# Shaping a nanobody against a bacterial ferredoxin

Let's begin with the surface the nanobody covered on this ferredoxin from Betaproteobacteria. It offered a strand rich in aromatic residues, a proline and leucine in a nearby loop, a pair of arginines, and a helical region carrying both kinds of charge.

Here is the target: MKTEFDCQQCGACCAYFRVSFYWGEADDAPGGTVPVALTESVTPLRRCMQGTNSKQPRCVALGGQIGQQVACGIYAHRSTTCQELMPGDEKCLKARRHHGLPA

And here is the starting nanobody: QVKLQESGGGLVQPGGSLRLSCASSVPLYSFTSHGWYRQAPGKQRELVAGIDPKGLTKYADSVKGRFTISRDDAKNTVFLQMNSLTTEDTAVYYCNAVYDRFFGDDEYWGQGTQVTVSS

Co-folded model of the target and the binder:
């Protein structure tokens, strides 16, 4: 049986949480990979993905329809915050319930 | 329970030096970044310096060249070396640690240590 959750067929977290990380992970910093043009400042030390610091969050890099087929347009360049995502975590389930998906 | 404890503050003459320490009750690799902030009476808290696990640093313009942030992972401690101090550096200094997670972020602050630069 496959795991019950596949983030590329879900997308709920990318449209629920603020996705923030240390400024050094943006590609205008040494060793950074996240396209800085898709980010905005949160604090002097931290940036977030555009669209995620909002009352109706949706990451600017998220394509497709929530709960069906989604893709991150910068998947190979994601921040460590996104790379550490664990499908099925309680907060992942909370995001799915927010979007009306089975949890 | 995560605790951050600052030490090393005190009274120093202009031109002097101090080294602040921020001891963490957990390994520093539990966090994605560390910072030092300061707040003078009647002013807003401002960034002084930041550092990540790879050693990438950032400094406020007002302290560049005078202050150095560093970390010692074996001692679970972050340091701020402050040289060439002026009266404008008088403030309470707070250490900060952040763990950015997809499902939210955890942010911790110490209680602060007073630095007073006076003749």
């Amino acid at each position: 049986m496959k795991t019950e959750f596949d983030c590329q067929q879900c997308g709920a977290c990318c449209a629920y949480f603020r996705v923030s990380f240390y400024w050094g992970e943006a590609d205008d910093a040494p060793g950074g990979t996240v396209p800085v043009a898709l980010t905005e400042s949160v604090t002097p030390l931290r940036r977030c993905m555009q669209g995620t610091n909002s009352k109706q969050p949706r990451c600017v890099a998220l394509g497709g329809q929530i709960g069906q087929q989604v893709a991150c347009g910068i998947y190979a360049h994601r921040s460590t915050t996104c790379q550490e995502l664990m499908p099925g975590d309680e907060k992942c389930l909370k995001a799915r319930r927010h979007h009306g998906l089975p949890a | 329970q995560v605790k951050l404890q600052e030490s090393g503050g005190g009274l120093v003459q202009p031109g002097g030096s101090l080294r602040l320490s921020c001891a963490s009750s957990v390994p520093l690799y539990s966090f994605t970044s560390h910072g030092w902030y300061r707040q003078a009476p009647g002013k807003q808290r401002e960034l002084v310096a930041g550092i990540d696990p790879k050693g990438l640093t950032k400094y406020a313009d007002s302290v560049k060249g005078r202050f150095t942030i560093s970390r010692d992972d074996a001692k679970n401690t972050v340091f701020l070396q402050m040289n060439s101090l002026t009266t404008e550096d008088t403030a309470v200094y707070y250490c900060n640690a952040v763990y950015d997670r997809f499902f939210g972020d955890d942010e911790y602050w110490g209680q602060g240590t007073q630095v007073t630069v006076s003749s």

The structures were predicted, and every verdict on binding was computed from their interfaces rather than measured. Numbering runs sequentially along each chain, with no antibody scheme. Each mutant was built on the best design so far, which I'll call the template, and compared with it.

## S33A and R101L

We start with the binder's S33, in CDR1, which rested against target Y22, and R101, in CDR3, which grazed target T81. Together, S33A and R101L were predicted to impair binding. The model could not place this mutant reliably, so I can't tell you whether the lost hydroxyl or the lost charge mattered.

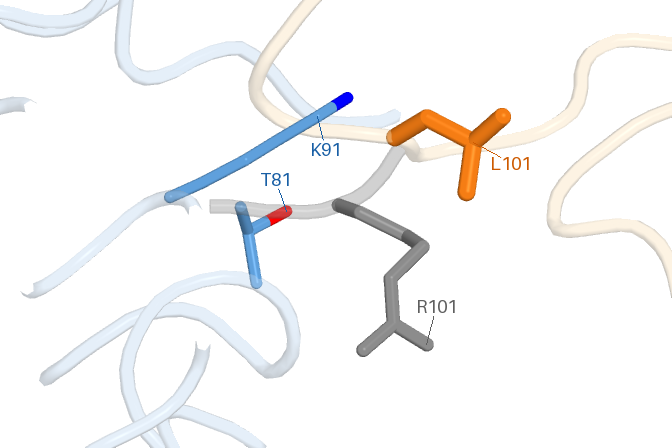
R101L near target T81 and K91, with the mutant laid onto the template's pose, the old side chain gray, the new one orange and target residues blue. Here and below, any dashes link polar atoms that lie close in one sampled model; the discussion ignores those that don't recur across predictions.

## D100W and F103M

In CDR3, D100 hydrogen-bonded to target S20, touched F21 and formed a salt bridge with R46, while the binder's F103 lay against target K91. With D100W and F103M, the model found binding less likely. No dependable pose emerged; tryptophan may have been too bulky beside the strand.

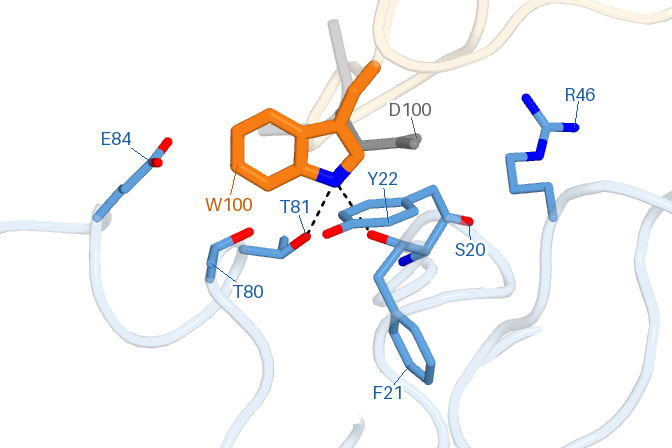
D100W with target S20, F21 and R46.

## D52G and L56V

Now to CDR2, where D52 touched target Y22, and L56 spread across target Y22, W23, G24 and P30. Shrinking both, through D52G and L56V, left predicted binding about the same. Both new residues made backbone hydrogen bonds to Y22, and valine packed against that tyrosine alone. Apparently neither the acid nor leucine's full reach was essential.

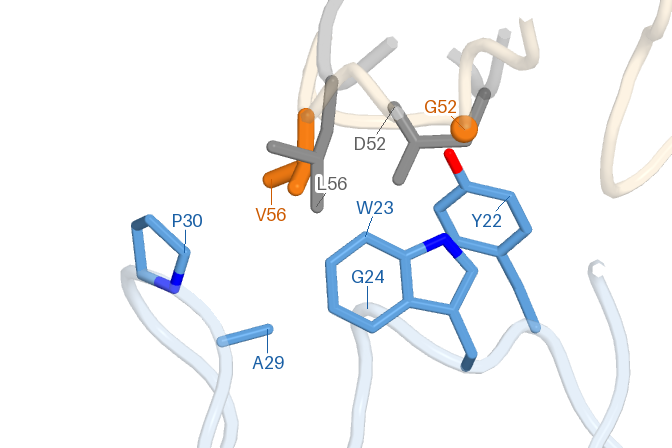
D52G and L56V with target Y22, W23 and P30.

## T57V and F103I

T57V altered a CDR2 residue that skimmed target Y22 and W23, and F103I replaced the ring against target K91. The prediction hardly moved. Valine stayed peripheral, and isoleucine still touched K91, which perhaps sufficed even without the backbone hydrogen bond there or the bond from binder D100 to target S20.

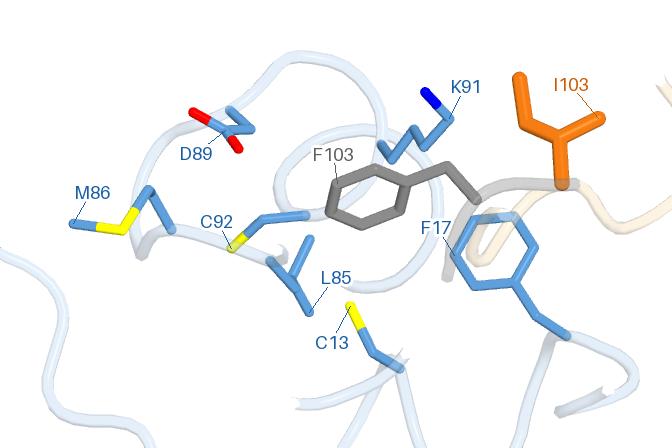
F103I with target F17, L85 and K91.

## G50P and D52E

CDR2's G50 sat just within reach of target Y22 and L45, with binder D52 against the same tyrosine. G50P with D52E was predicted to impair binding severely. There was no trustworthy pose to inspect, but proline could have strained the backbone, or the longer acid could have crowded Y22.

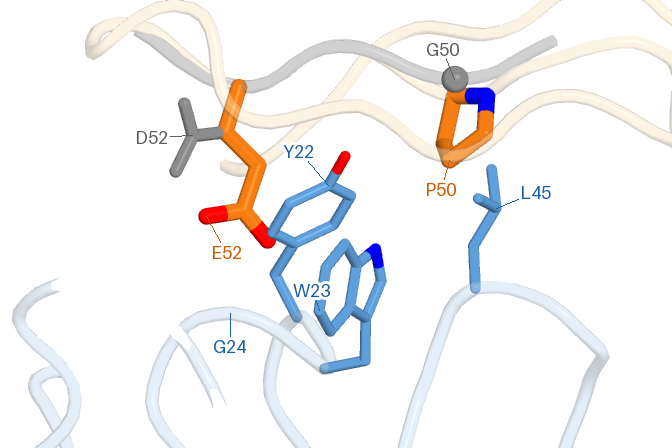
G50P and D52E near target Y22 and L45, with the mutant laid onto the template's pose.

## L56Q and D100N

Next came two amides: L56Q for the leucine over target Y22 and W23, and D100N for the acid paired with target R46. By the model, this mutant was far less likely to bind, and its placement was uncertain. Giving up a hydrophobic contact and a salt bridge at once may have been too costly.

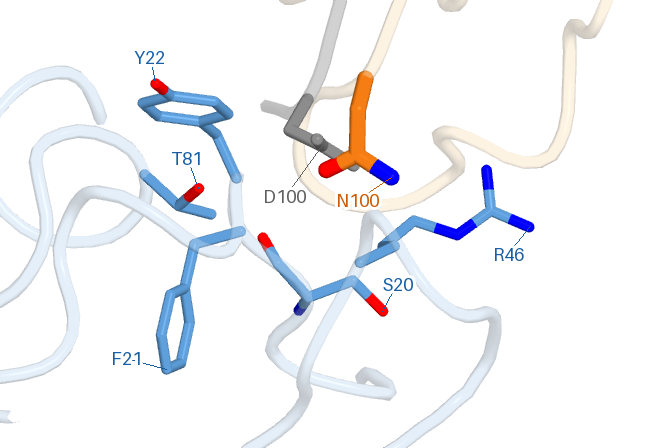
D100N with target S20, F21 and R46.

## D100T and R101Q

D100T also removed the acid facing target R46, while R101Q changed the arginine that brushed target T81. Binding came out about as likely as before. Threonine nestled against target S20 and T81, glutamine remained marginal, and binder D105 gained packing with R46. So the salt bridge from position 100 appeared dispensable.

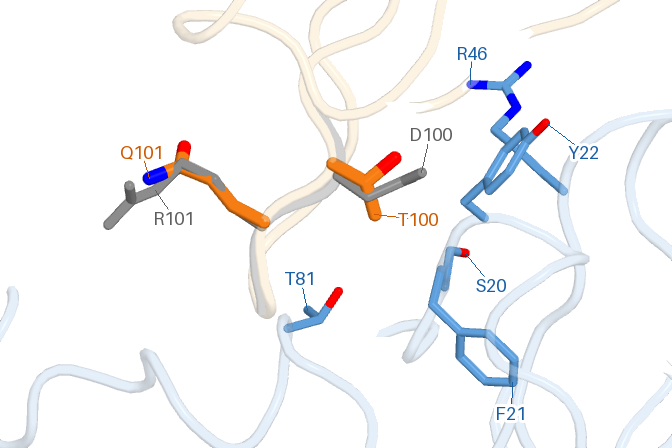
D100T and R101Q with target S20, R46 and T81.

## G104D and D105E

Further along CDR3, G104 had no steady partner, and D105 formed salt bridges with target R18 and R46. G104D with D105E was predicted to improve binding, and this mutant became the template. The new D104 paired with target K91, while E105 kept both arginines and added a hydrogen bond to target S20. Better matching of the target's positive charges plausibly helped, though I can't divide the credit. The loop's phenylalanines also rearranged, F102 toward target E84 and F103 onto target V19 and T81.

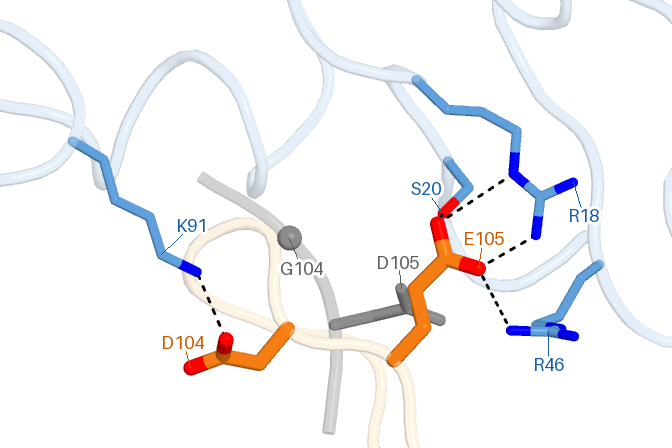
G104D and D105E with target R18, S20, R46 and K91.

## S33F and G50F

What about rings near target Y22? S33F replaced the serine touching it, and G50F the glycine at its edge. The model judged binding much less likely and settled on no clear pose. Two large side chains probably demanded more room than this spot offered.

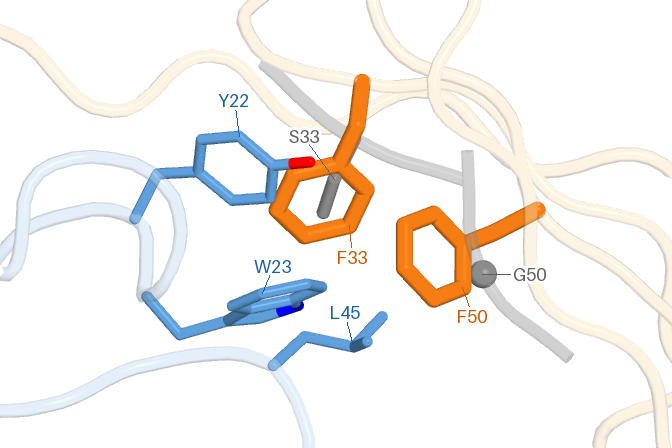
S33F and G50F with target Y22, W23 and L45.

## F102W and F103Y

In the template, F102 touched target E84, and F103 covered target F17, V19, T81, L85 and K91. Enlarging them through F102W and F103Y impaired predicted binding. Tryptophan took over that largely hydrophobic patch, tyrosine retained only F17 and K91, and binder D104 lost its salt bridge. The reshuffle may have cost more than the new packing returned.

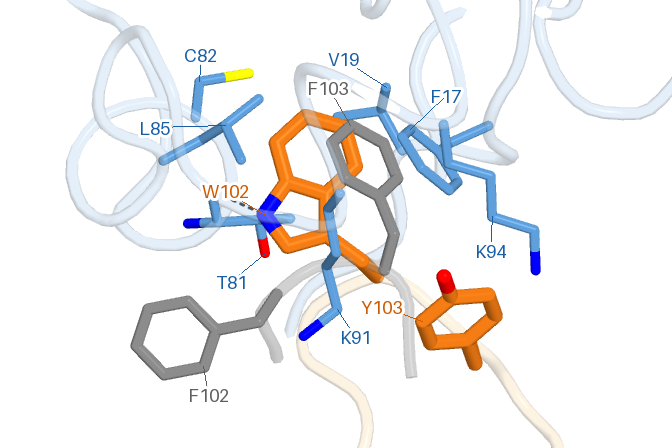
F102W and F103Y near target F17, V19, L85 and K91, with the template laid onto the mutant's pose.

## L56F and E105N

L56F enlarged the residue against target W23 and P30, and E105N neutralized the acid between target R18 and R46. Predicted binding fell steeply. Without a reliable pose, I suspect the missing charge, although the ring could also have interfered.

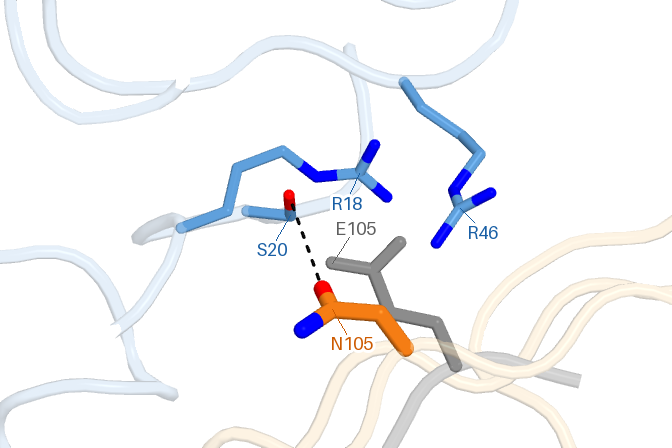
E105N with target R18, S20 and R46.

## S33A and E105V

Here S33A again trimmed the serine on target Y22, and E105V put a hydrocarbon where glutamate had held both target arginines. This pair, too, was far less likely to bind, by the model, which could not place it with confidence. Valine cannot form those salt bridges, but S33A had appeared in an unfavorable mutant before, so both remained suspects.

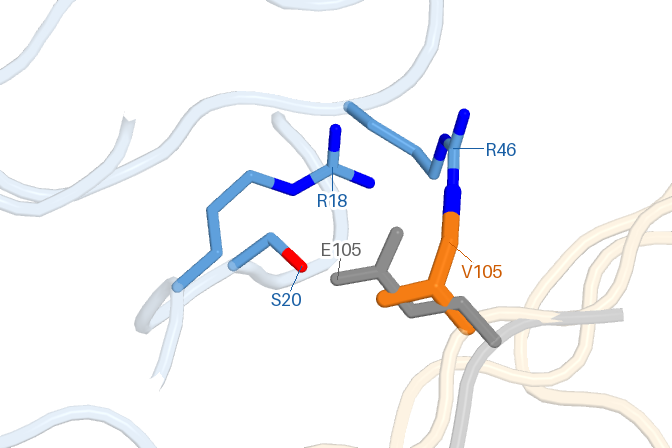
E105V with target R18, S20 and R46.

## D52A and V98L

D52A removed the acid against target Y22, and V98L lengthened a CDR3 residue touching target R46. The model rated this mutant more likely to bind, and both mutations joined the template. Alanine kept the Y22 contact, while leucine reached target L45 as well as R46. That arginine also gained packing from binder E105 and a backbone hydrogen bond from binder D106, suggesting a snugger fit around it.

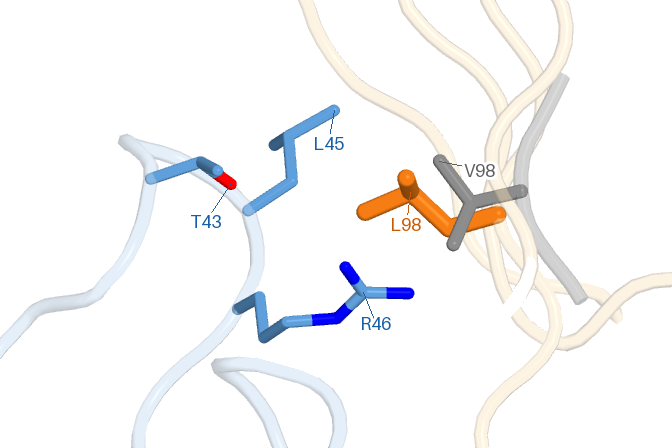
V98L with target T43, L45 and R46.

## F102E and F103Y

Back to the two rings: F102E changed the one beside target E84, and F103Y the one on the hydrophobic patch. Predicted binding was essentially unchanged. Glutamate sat near the like-charged E84, and binder E105 lost its bridge to target R46, but tyrosine covered the patch and extended to target C13 and C82. That broader packing may have offset the poorer electrostatics.

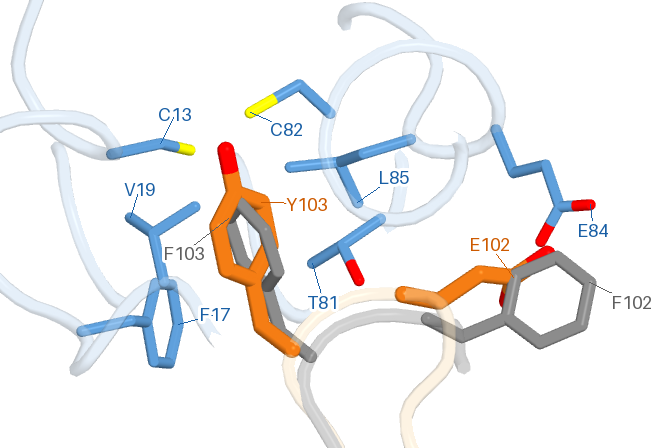
F102E and F103Y with target F17, V19, E84 and L85.

## H34M and D100I

CDR1's H34 only brushed target L45, whereas D100 touched target F21 and paired with R46. H34M with D100I made no appreciable difference to the prediction, so the template stayed. Methionine remained peripheral, isoleucine lay across target S20, F21 and R46, and binder E107 picked up a salt bridge to R46. Binder K58 and L98 both let go of L45, so gains and losses perhaps balanced.

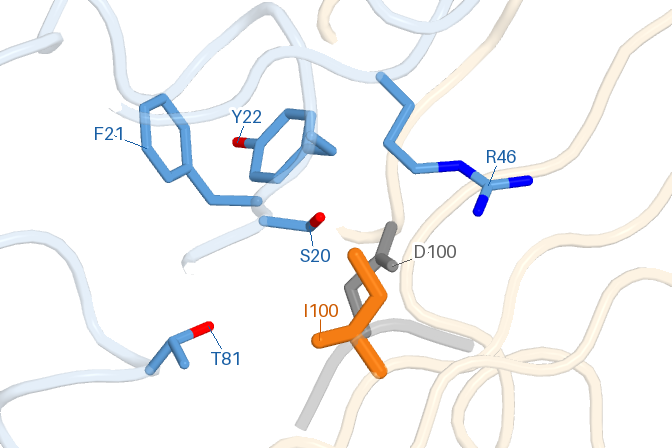
D100I with target S20, F21 and R46.

## F103G and E105Y

F103G stripped the ring from the hydrophobic patch, and E105Y replaced the acid engaging target R18, S20 and R46. The pair was predicted to impair binding. The nanobody shifted, leaving glycine scarcely in contact and tyrosine against R18 alone. Losing both the packing and those salt bridges was the likely cause.

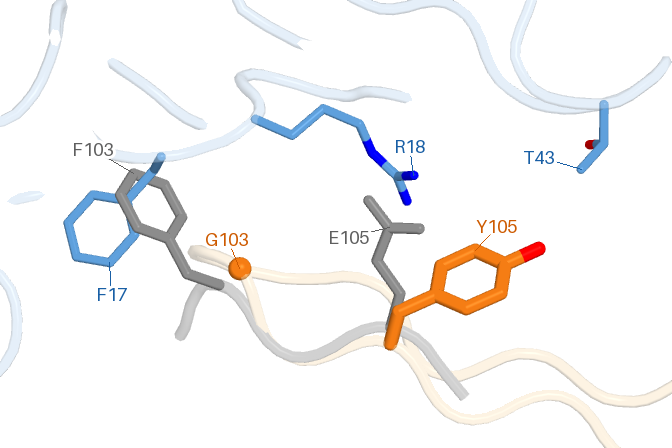
F103G and E105Y near target F17, R18 and T43, with the template laid onto the mutant's pose.

## I51V and A52F

In CDR2, I51 grazed target W23, and A52 sat against target Y22. After I51V and A52F, modelled binding was much less likely, with no convincing pose. Crowding by phenylalanine seemed the simpler explanation, since the valine was a modest change.

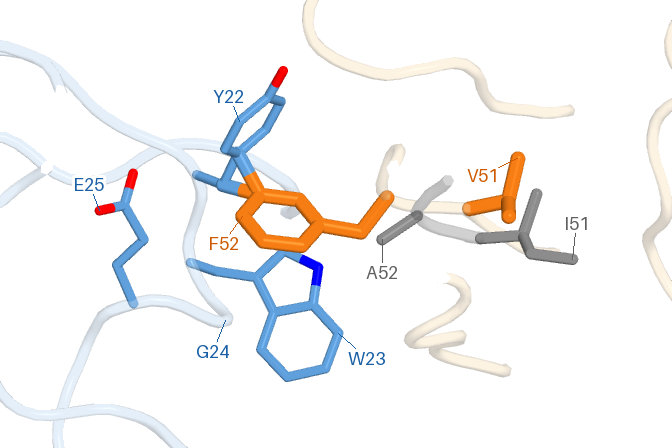
I51V and A52F with target Y22, W23 and G24.

## K58V and F102Y

K58V shortened a CDR2 lysine that touched target W23 and L45 and hydrogen-bonded to the backbone of P44. F102Y added a hydroxyl to the ring by target E84. The model saw little to choose between mutant and template. Valine kept only W23 and tyrosine preserved the E84 contacts, so lysine's extra reach seemed to count for little.

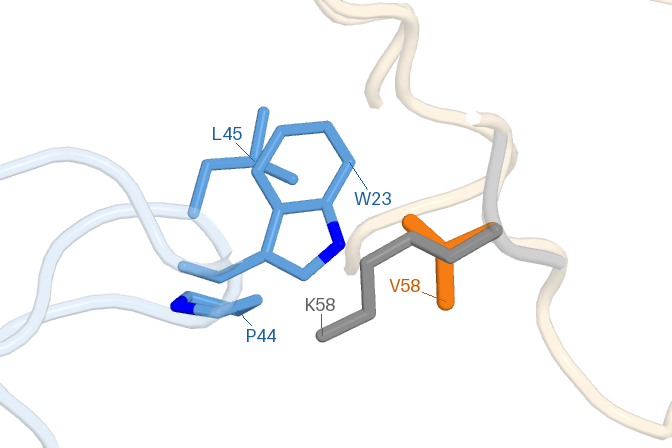
K58V with target W23, P44 and L45.

## D100I and F102H

D100I again replaced the acid paired with target R46, now alongside F102H at the ring against target E84. This combination was predicted to improve binding, and it was kept. Isoleucine covered target S20, F21 and R46, while histidine retained just the backbone hydrogen bond to E84. Elsewhere on the binder, E107 paired with R46, T32 met target Y22, and F103 traded its hydrogen bond to target K91 for packing. Much of this had also happened when D100I came with H34M, so the contacts don't fully explain the gain.

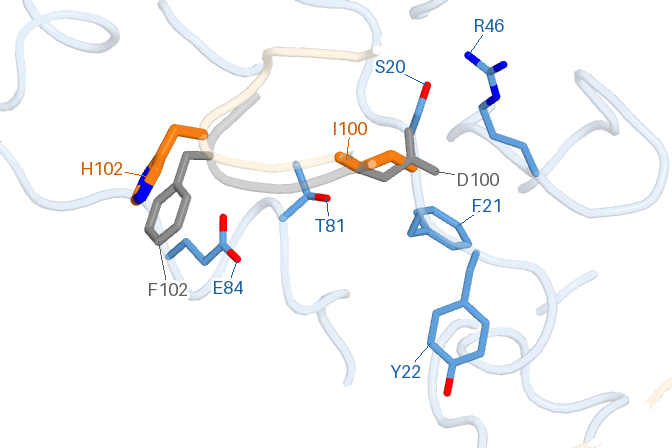
D100I and F102H with target S20, F21, R46 and E84.

## D52A, V98L, D100I, F102H, G104D and D105E together

The best design carried these six mutations. By the model, it was far more likely to bind than the starting nanobody, although confidence in its interface was only moderate.

Here is its sequence: QVKLQESGGGLVQPGGSLRLSCASSVPLYSFTSHGWYRQAPGKQRELVAGIAPKGLTKYADSVKGRFTISRDDAKNTVFLQMNSLTTEDTAVYYCNALYIRHFDEDEYWGQGTQVTVSS

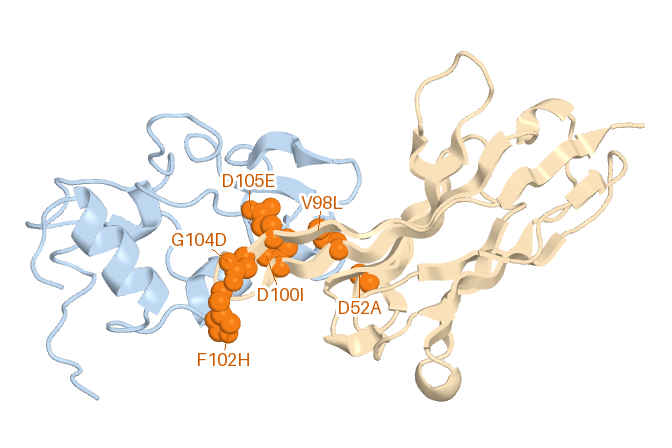
The whole final complex, with the target pale blue, the binder pale orange and side chains that differ from the start as orange spheres.

So what did this target want? Mutations always came in pairs, so the lessons for single positions are inferences. The predictions favored a CDR3 with acids facing the target's basic residues: E105 between R18 and R46, D104 at K91, and E107 at R46. Alongside them went hydrophobic side chains, with L98 and I100 around target R46 and F103 over target F17, V19 and L85. Position 103 could also accept isoleucine or tyrosine, depending on its neighbors, and position 102 tolerated varied chemistry, with histidine in the best design.

Around target Y22, the predictions favored small residues at binder positions 33, 50 and 52, namely serine, glycine and alanine, plus an aliphatic residue at 56. The framework's Y37 and L47, never varied, covered target P44 and L45. What the predictions argued against was crowding Y22, putting tryptophan at binder position 100 or 102, stripping the side chain from 103, or giving up the acid at 105.